# Reviewing a minibinder against a Rhizobium meliloti transcriptional regulator

The target is a helix-turn-helix transcriptional regulator from Rhizobium meliloti, or possibly one domain of it.

Target sequence: MRAFAQQGSTPKRGWLAAVFDRNLALAIEAMHAKAQIAWTVDELAKKAGMSRSAFAARFKVVVGQTPVAYLTEWRIHQAARLIERNADRLSVIARSIGYQSEAAFTKAFTKVMGIVPSEYRKRVSDTYGGSAAGVIAEMREAA

Starting design, a 72-residue minibinder: MDEAFVDEIEDLFEEIVEAVEKGNYEKAERIFRKAMRRLDEKIARVKDIVERAPYEVIQLAVEIEYRKLLRQ

This is the structural model for those sequences.
Amino acid sequence: MRAFAQQGSTPKRGWLAAVFDRNLALAIEAMHAKAQIAWTVDELAKKAGMSRSAFAARFKVVVGQTPVAYLTEWRIHQAARLIERNADRLSVIARSIGYQSEAAFTKAFTKVMGIVPSEYRKRVSDTYGGSAAGVIAEMREAA
Amino acid sequence: MDEAFVDEIEDLFEEIVEAVEKGNYEKAERIFRKAMRRLDEKIARVKDIVERAPYEVIQLAVEIEYRKLLRQ
Repeated sequence: MRAFAQQGSTPKRGWLAAVFDRNLALAIEAMHAKAQIAWTVDELAKKAGMSRSAFAARFKVVVGQTPVAYLTEWRIHQAARLIERNADRLSVIARSIGYQSEAAFTKAFTKVMGIVPSEYRKRVSDTYGGSAAGVIAEMREAA
Repeated sequence: MDEAFVDEIEDLFEEIVEAVEKGNYEKAERIFRKAMRRLDEKIARVKDIVERAPYEVIQLAVEIEYRKLLRQ
């Protein structure tokens, strides 16, 4: 993994370093296990066995994002997988990953993915078994 | 952690970068899906929560980096 983080044009060093940081891994594990919980920085710091200020600073340095931003990425990752599986209505998916309303979910999803969840569902459904490259290219052009 | 597996994921991501640089988005997506399947399979086989978490982190990182690559 070290070579992976240091090669190419991709800035992957943060998440790779987090894998090797035992204290941060405990906080990340907590968020991954229960994404729906409204984790505070203080709670995550306790999971990591660190003071709040030390945790926030180290998490930002190592991961390259704040803990809250990382949780948002993880939630949206989970939602995208649920949408791809056509697991449930968008409102149910939003609640299952910790959003209190579909509107709040839609805003976060769109910020991370570049398109609204309903459009993502439609495009993934339309291209299932076909080429998803068209969806990715459209997302690239829209950015 | 299974270093050989991590090296395999690293190799797949380098192939994704090359495909995107050449404008071959269908190939990039195929390779990305392969990497995700390999990660899903690995995660499913690792029953210890502590040992499984690093692979989940790698999976999220690959997703994030892929999205960034496509937006450049």

The site is mostly helical, with nonpolar and aromatic target residues such as Trp15, Ile28, Tyr70 and Trp74 alongside polar ones such as Glu29, His32, Glu73, His77 and Arg81. The binder meets it mainly through its third helix. All structures here are computed, and every effect on binding is a judgment of the modelled interface, not a measurement. Each step mutates the best design so far, called the reference, and is compared with it.

## 1. E65Y/Q72Y

The E65Y/Q72Y variant is predicted to be a weaker binder than the reference. Binder position 65, in helix 3, trades target Pro11 for Trp15, while the terminal tyrosine loses Gln72's backbone hydrogen bond to target Arg140. The binder shifts, giving up further hydrogen bonds to Arg140 and a salt bridge to target Arg81. These losses may explain the result, but neither mutation can be singled out, and both are dropped.

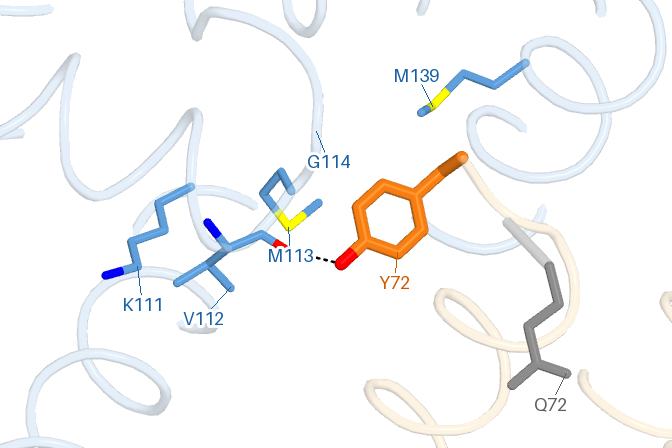
Q72Y near target Met113 and Gly114, with the old binder laid onto the new pose, the old side chain gray, the new one orange and target residues blue. In every panel, a dashed line is a polar contact in that particular model; some don't hold up in repeat predictions, and the text doesn't count them.

## 2. A61M

Once A61M is made, the binder is expected to grip the target about as tightly as the reference does. In helix 3, Ala61 touches target Trp15, and the longer methionine also reaches Val19. The added nonpolar contact brings no evident benefit in this pose, so the reference stands.

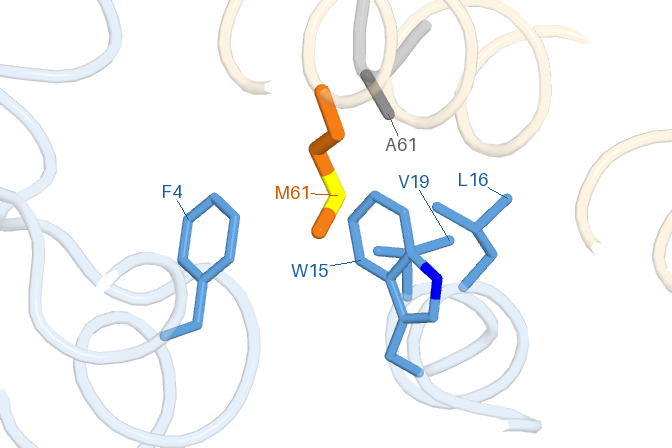
A61M beside target Trp15, Leu16 and Val19.

## 3. A53H/K68F

According to the prediction, A53H/K68F makes the binder far worse at holding the target. In the reference's helix 3, Ala53 rests against target Glu29 and Lys68 has no lasting partner. The variant cannot be placed reliably, so its contacts are unknown. Crowding by the histidine ring is plausible, though the pair does not isolate it. Both are discarded.

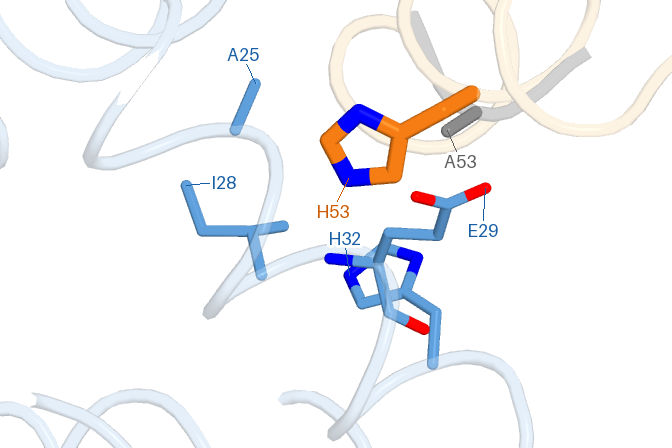
A53H among target Ala25, Ile28, Glu29 and His32, with the variant laid onto the earlier design's pose.

## 4. L70F

With the reference as the baseline, L70F leaves predicted affinity about level. Near the end of helix 3, phenylalanine keeps leucine's contact with target Ile136 and lies against Ala137 and Arg140, but the backbone hydrogen bonds from binder positions 70 and 72 to Arg140 disappear. Packing gained may offset bonding lost, and Leu70 stays.

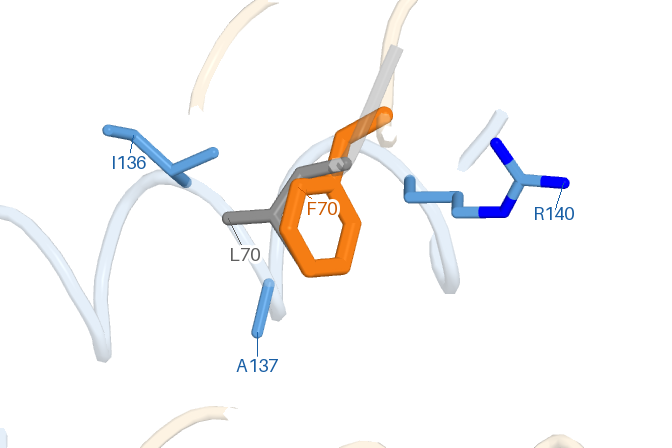
L70F next to target Ile136, Ala137 and Arg140.

## 5. A53K

A53K is a large predicted loss for binding and is rejected. Lysine might seem a natural partner for target Glu29, which the binder's Ala53 touches, yet no dependable pose emerges. This time position 53 alone is responsible. Taken with the histidine variant, it suggests that helix 3 lies too close to the target here to admit a large side chain.

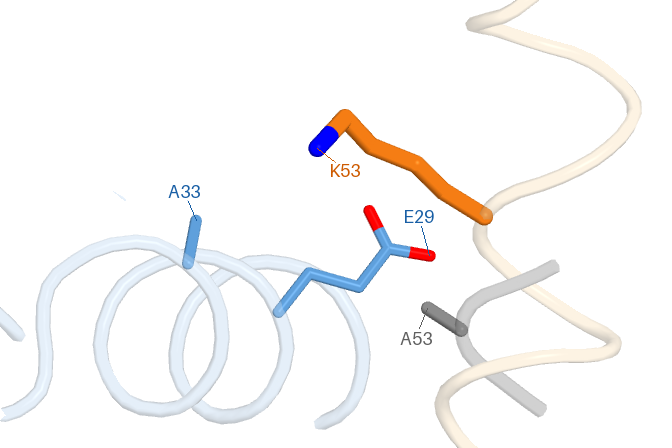
A53K near target Glu29 and Ala33.

## 6. F13Y

On a quick look at the prediction, F13Y seems binding-neutral. Neither ring at this helix 1 position holds a steady contact with the target, so the added hydroxyl has no apparent partner there. Binder Glu10 picks up a contact with target Lys12, but the reference is unchanged.

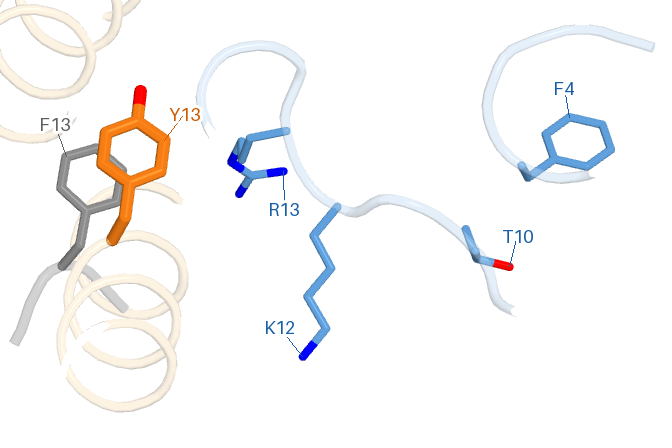
F13Y with target Phe4, Thr10, Lys12 and Arg13.

## 7. D40Y

The D40Y variant is computed to bind much like the reference and is not adopted. In helix 2, Asp40 forms a salt bridge with target Arg81, whereas tyrosine finds no stable contact. Binder Phe13 and Glu65 meanwhile come against target Trp15. Either they compensate, or the bridge contributes little.

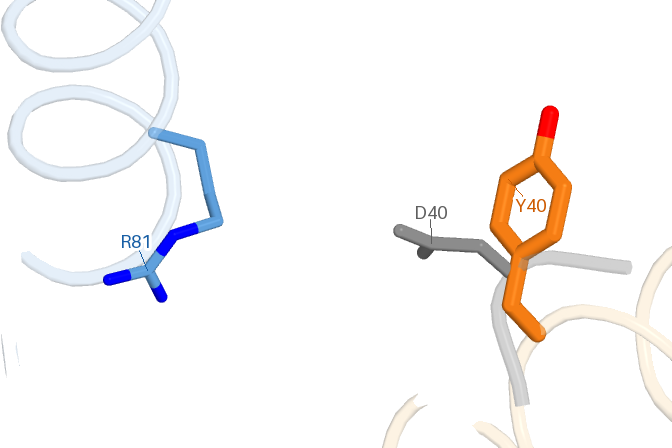
D40Y near target Arg81.

## 8. E10P

With E10P in place, the modelled grip is about as tight as the reference's. Proline keeps Glu10's contact with target Phe4 and adds Arg13, and in the shifted pose binder Asp7 forms a salt bridge with that arginine. Proline tends to strain helices, which could cancel these gains in helix 1. Glu10 is retained.

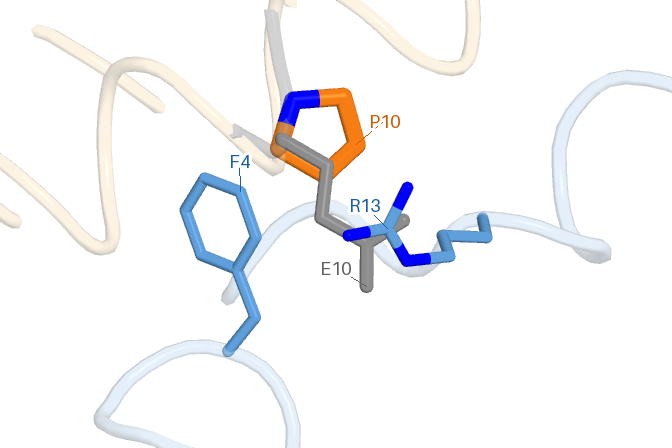
E10P beside target Phe4 and Arg13, with the old binder laid onto the new pose.

## 9. I58V

The prediction has I58V making the binder better at holding the target. In helix 3, Ile58 leans on target Trp15, while valine, one carbon smaller, meets Leu16 instead. Binder Val57 takes up contact with Trp15, and binder Glu10 and Ile49 reach target Lys12 and Ala33, respectively. Less bulk may let the helix settle against this nonpolar patch. The variant becomes the reference.

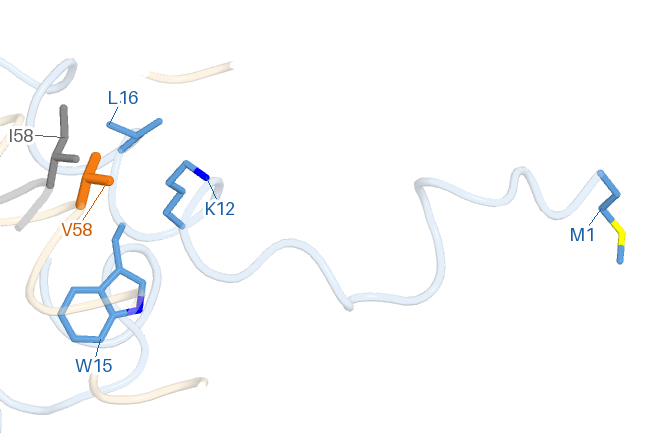
I58V near target Lys12, Trp15 and Leu16.

## 10. E3D/Y66R

Relative to the reference, E3D/Y66R lowers predicted affinity. In helix 1, Glu3 only grazes target Phe20, and in helix 3, Tyr66 lies against target Ala133. Neither replacement holds a contact, and the binder shifts, losing the neighboring contacts gained with I58V. Trading an aromatic ring for a charge beside a nonpolar residue may be the cost, though the mutations are not separated. Neither is kept.

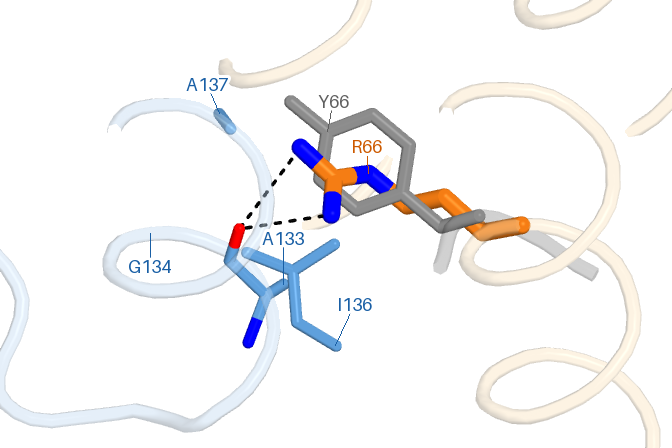
Y66R with target Ala133, Ile136 and Ala137.

## 11. P54Q/A61M

P54Q/A61M is a predicted gain for binding. Binder position 54 moves from target Val19 to Ala25, and position 61 exchanges target Lys12 for Val19 while keeping Trp15. The pose shifts and helix 1 engages: binder Ile9 meets target Leu16, and binder Asp7 and Glu10 hydrogen-bond to target Arg13 and Gly14, respectively.

Removing proline may relax helix 3 while methionine fills nonpolar space. A61M alone is neutral in the starting design and P54Q is not isolated, so the credit belongs to the pair. Both join I58V in the reference.

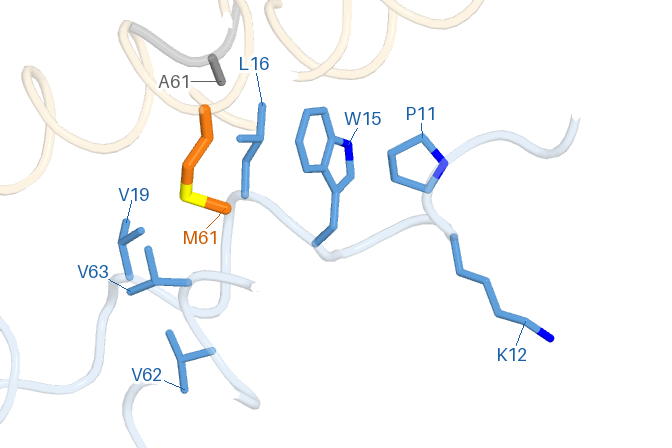
A61M among target Trp15, Leu16, Val19 and Val63.

## 12. L60E/Q72M

At a glance, L60E/Q72M seems to hurt predicted binding badly. In helix 3, Leu60 nestles among target Tyr70, Glu73, Trp74 and His77. Glutamate leaves Tyr70 and Glu73, forming a hydrogen bond to His77 and a salt bridge to target Arg81 as the binder shifts. Binder Met72 touches target Ser9, which glutamine only brushes.

The new polar bonds do not rescue the pair, and it is dropped. A negative charge in a largely aromatic pocket beside Glu73 is the likelier cause, though it is not tested alone.

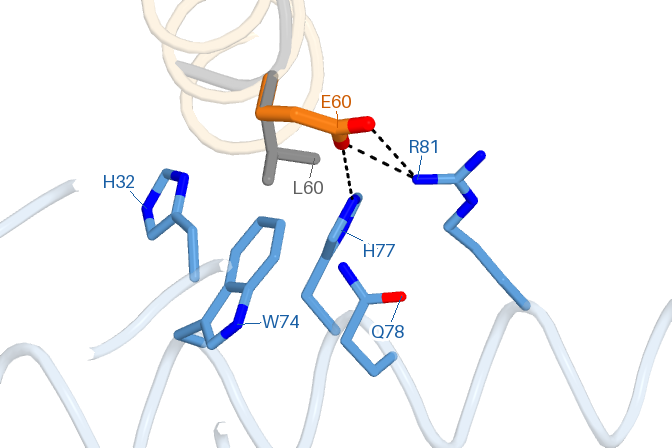
L60E near target His32, Trp74, His77 and Arg81, with the old binder laid onto the new pose.

## 13. V57A

The V57A variant is predicted to be a stronger binder than the reference and replaces it. In helix 3, Val57 touches target Val19, Ile28 and Tyr70, whereas alanine keeps only Ile28. The contacts alone do not explain the gain. Possibly the branched valine crowds a close approach that alanine, which also favors helices, fits more easily.

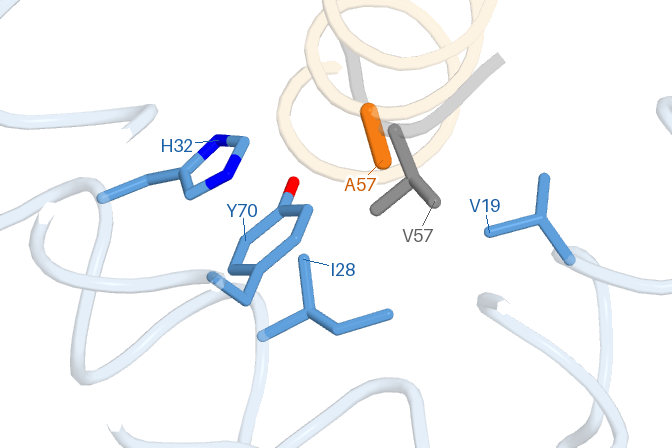
V57A among target Val19, Ile28, His32 and Tyr70.

## 14. V6L

After V6L, the binder is expected to hold on about as tightly as the reference does. Both side chains at this helix 1 position meet target Leu16, Ala17 and Phe20, while binder Glu10 and Met61 lose their links to Ala17 and Leu16, respectively. The patch appears to accept either aliphatic residue, and Val6 stays.

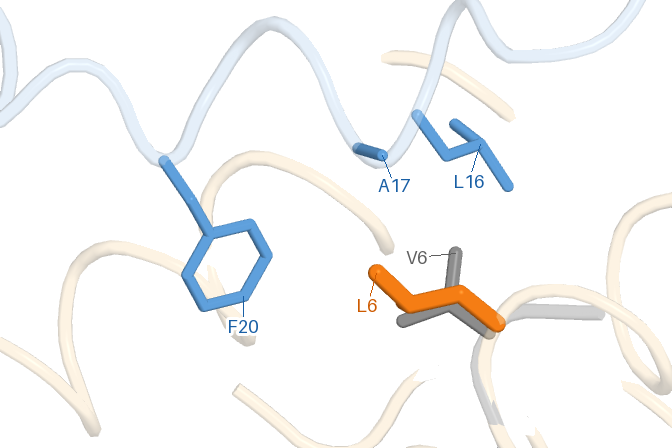
V6L against target Leu16, Ala17 and Phe20.

## 15. V50I/Q72M

By the prediction, V50I/Q72M makes the binder no better or worse at holding the target. Early in helix 3, isoleucine covers the same target residues as valine: Ala25, Leu26 and Glu29. Binder position 72 has no steady partner before or after. Neither mutation is kept, and the tolerance of Met72 here points further toward L60E as the problem in step 12.

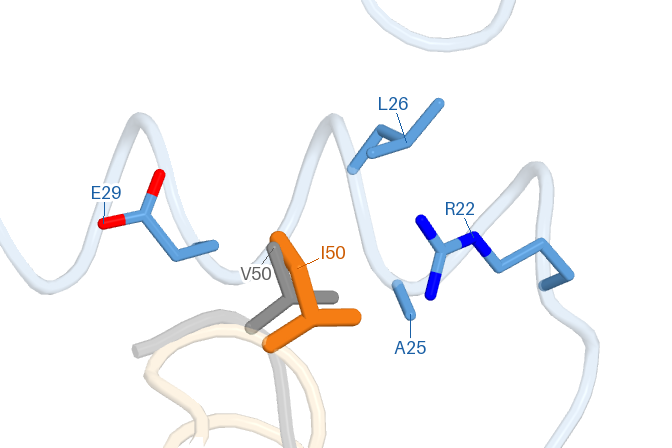
V50I beside target Ala25, Leu26 and Glu29.

## 16. V58N

Against the reference, V58N keeps computed affinity at baseline. Binder Val58 now touches target Leu16 and Phe20. Asparagine loses Phe20 but stays against Leu16 and hydrogen-bonds to its backbone, while binder Gln54 bonds to the backbone of target Val19. A compact polar group seems acceptable here when it finds a partner. Valine remains in the reference.

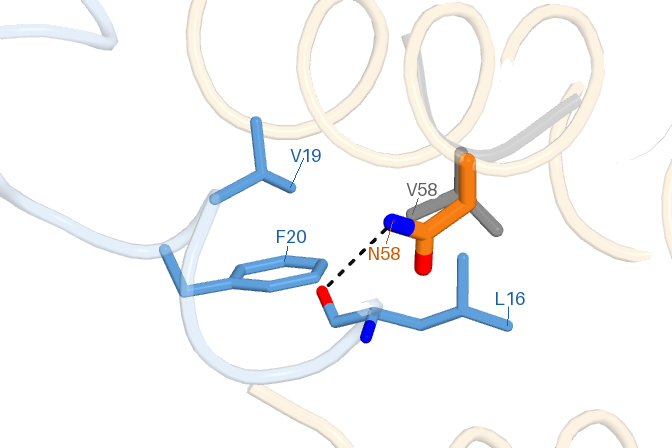
V58N near target Leu16, Val19 and Phe20.

## 17. F32A/L70A

F32A/L70A is modelled as binding-neutral and is not carried forward. In helix 2, Phe32 has no consistent target contact, and alanine just skims target Ala133. Binder Ala70 stays against target Arg140, as leucine does, and adds a backbone hydrogen bond. Neither large side chain appears essential to the interface.

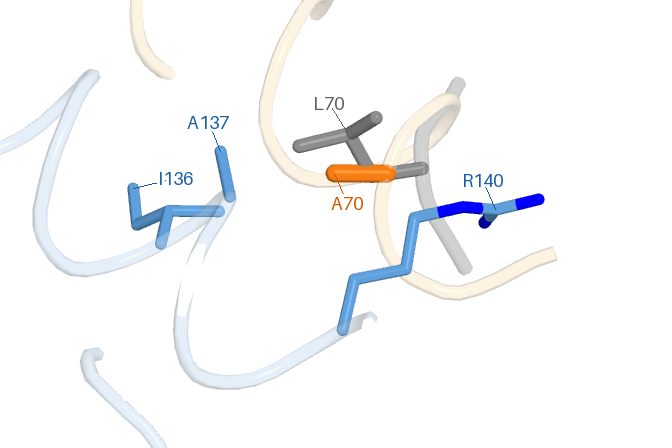
L70A next to target Ile136, Ala137 and Arg140.

## 18. V58I/M61K

On a first reading of the prediction, V58I/M61K seems to hurt binding. Binder Ile58 adds target Val19 to valine's contacts. Binder Lys61 keeps methionine's contacts with target Trp15 and Leu16 and hydrogen-bonds to the backbone of target Trp15 and Val62, but loses Val19 and Val63. Burying a charge in this nonpolar pocket, restoring bulk at position 58, or both could be responsible. The reference stands.

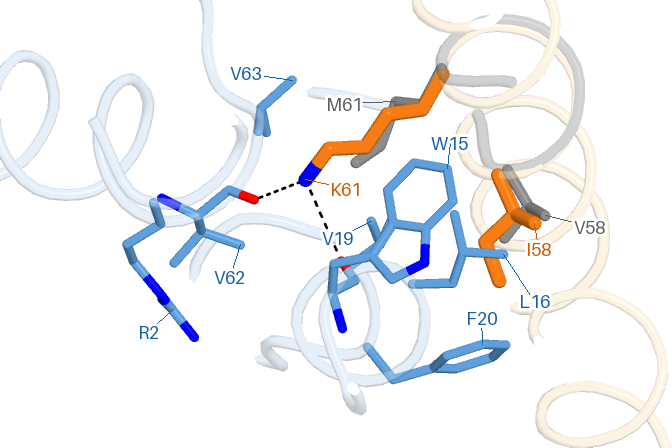
V58I/M61K among target Trp15, Leu16, Val19, Phe20, Val62 and Val63.

## 19. V17L/F32V

The V17L/F32V variant is essentially no different from the reference in predicted binding. In helix 1, leucine touches target Thr10 just as valine does. In helix 2, Val32 gains a contact with target Ala133 that phenylalanine lacks, while binder Val62 loses target Trp15. These small exchanges appear to balance, and neither mutation is kept.

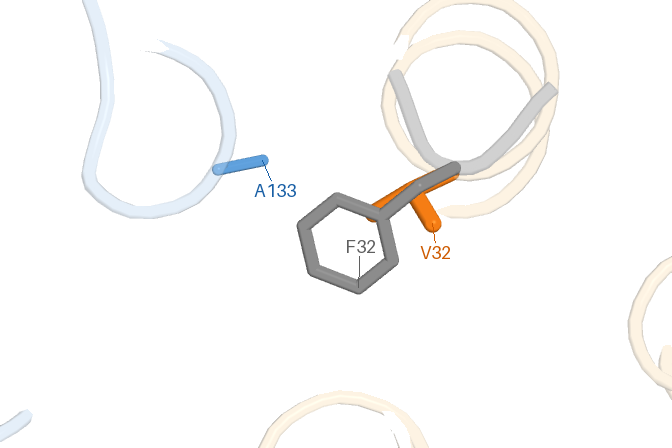
F32V near target Ala133.

## The best design and what this target wants

The best design comes from step 13 and carries P54Q/V57A/I58V/A61M. It is predicted to bind far better than the starting design, and its interface is modelled with confidence.

Final sequence: MDEAFVDEIEDLFEEIVEAVEKGNYEKAERIFRKAMRRLDEKIARVKDIVERAQYEAVQLMVEIEYRKLLRQ

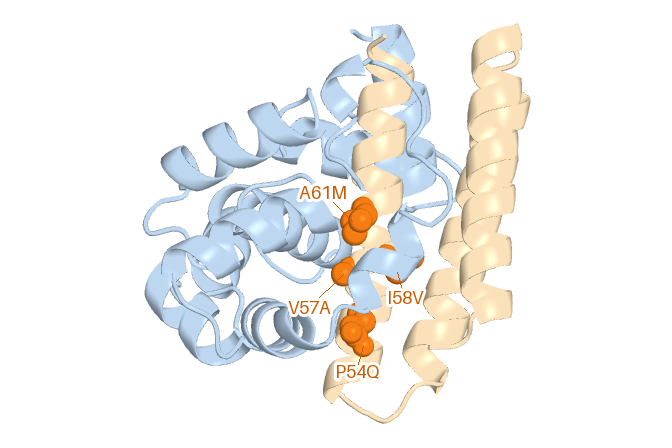
The whole final complex, with the target pale blue, the binder pale orange and the side chains of P54Q/V57A/I58V/A61M as orange spheres.

The predictions favor a binder whose helix 3 combines small side chains with larger nonpolar anchors. Alanine suits binder positions 53 and 57, next to target Ile28, and a compact valine or asparagine suits position 58. Binder Leu60 occupies the pocket of target Tyr70, Glu73, Trp74 and His77. Binder Met61, favored together with Gln54, sits among target Trp15, Leu16, Val19 and Val63.

Polar contacts flank these anchors, with binder Glu56, Glu63 and Arg67 pairing with target His32, His77 and Glu73, respectively, although no step tests them. Helix 1 adds aliphatic Val6 and Ile9 against target Leu16, and acidic Asp7, Glu10, Asp11 and Glu14 around target Arg13. Binder positions 6, 17, 32, 50 and 70 tolerate the substitutions tried without predicted gain.

The predictions argue most clearly against a large side chain at binder position 53. On the evidence of paired mutations, they also disfavor charges at positions 60 and 61, even where those charges make new hydrogen bonds or a salt bridge. They favor a close fit along helix 3, with nonpolar side chains in both pockets.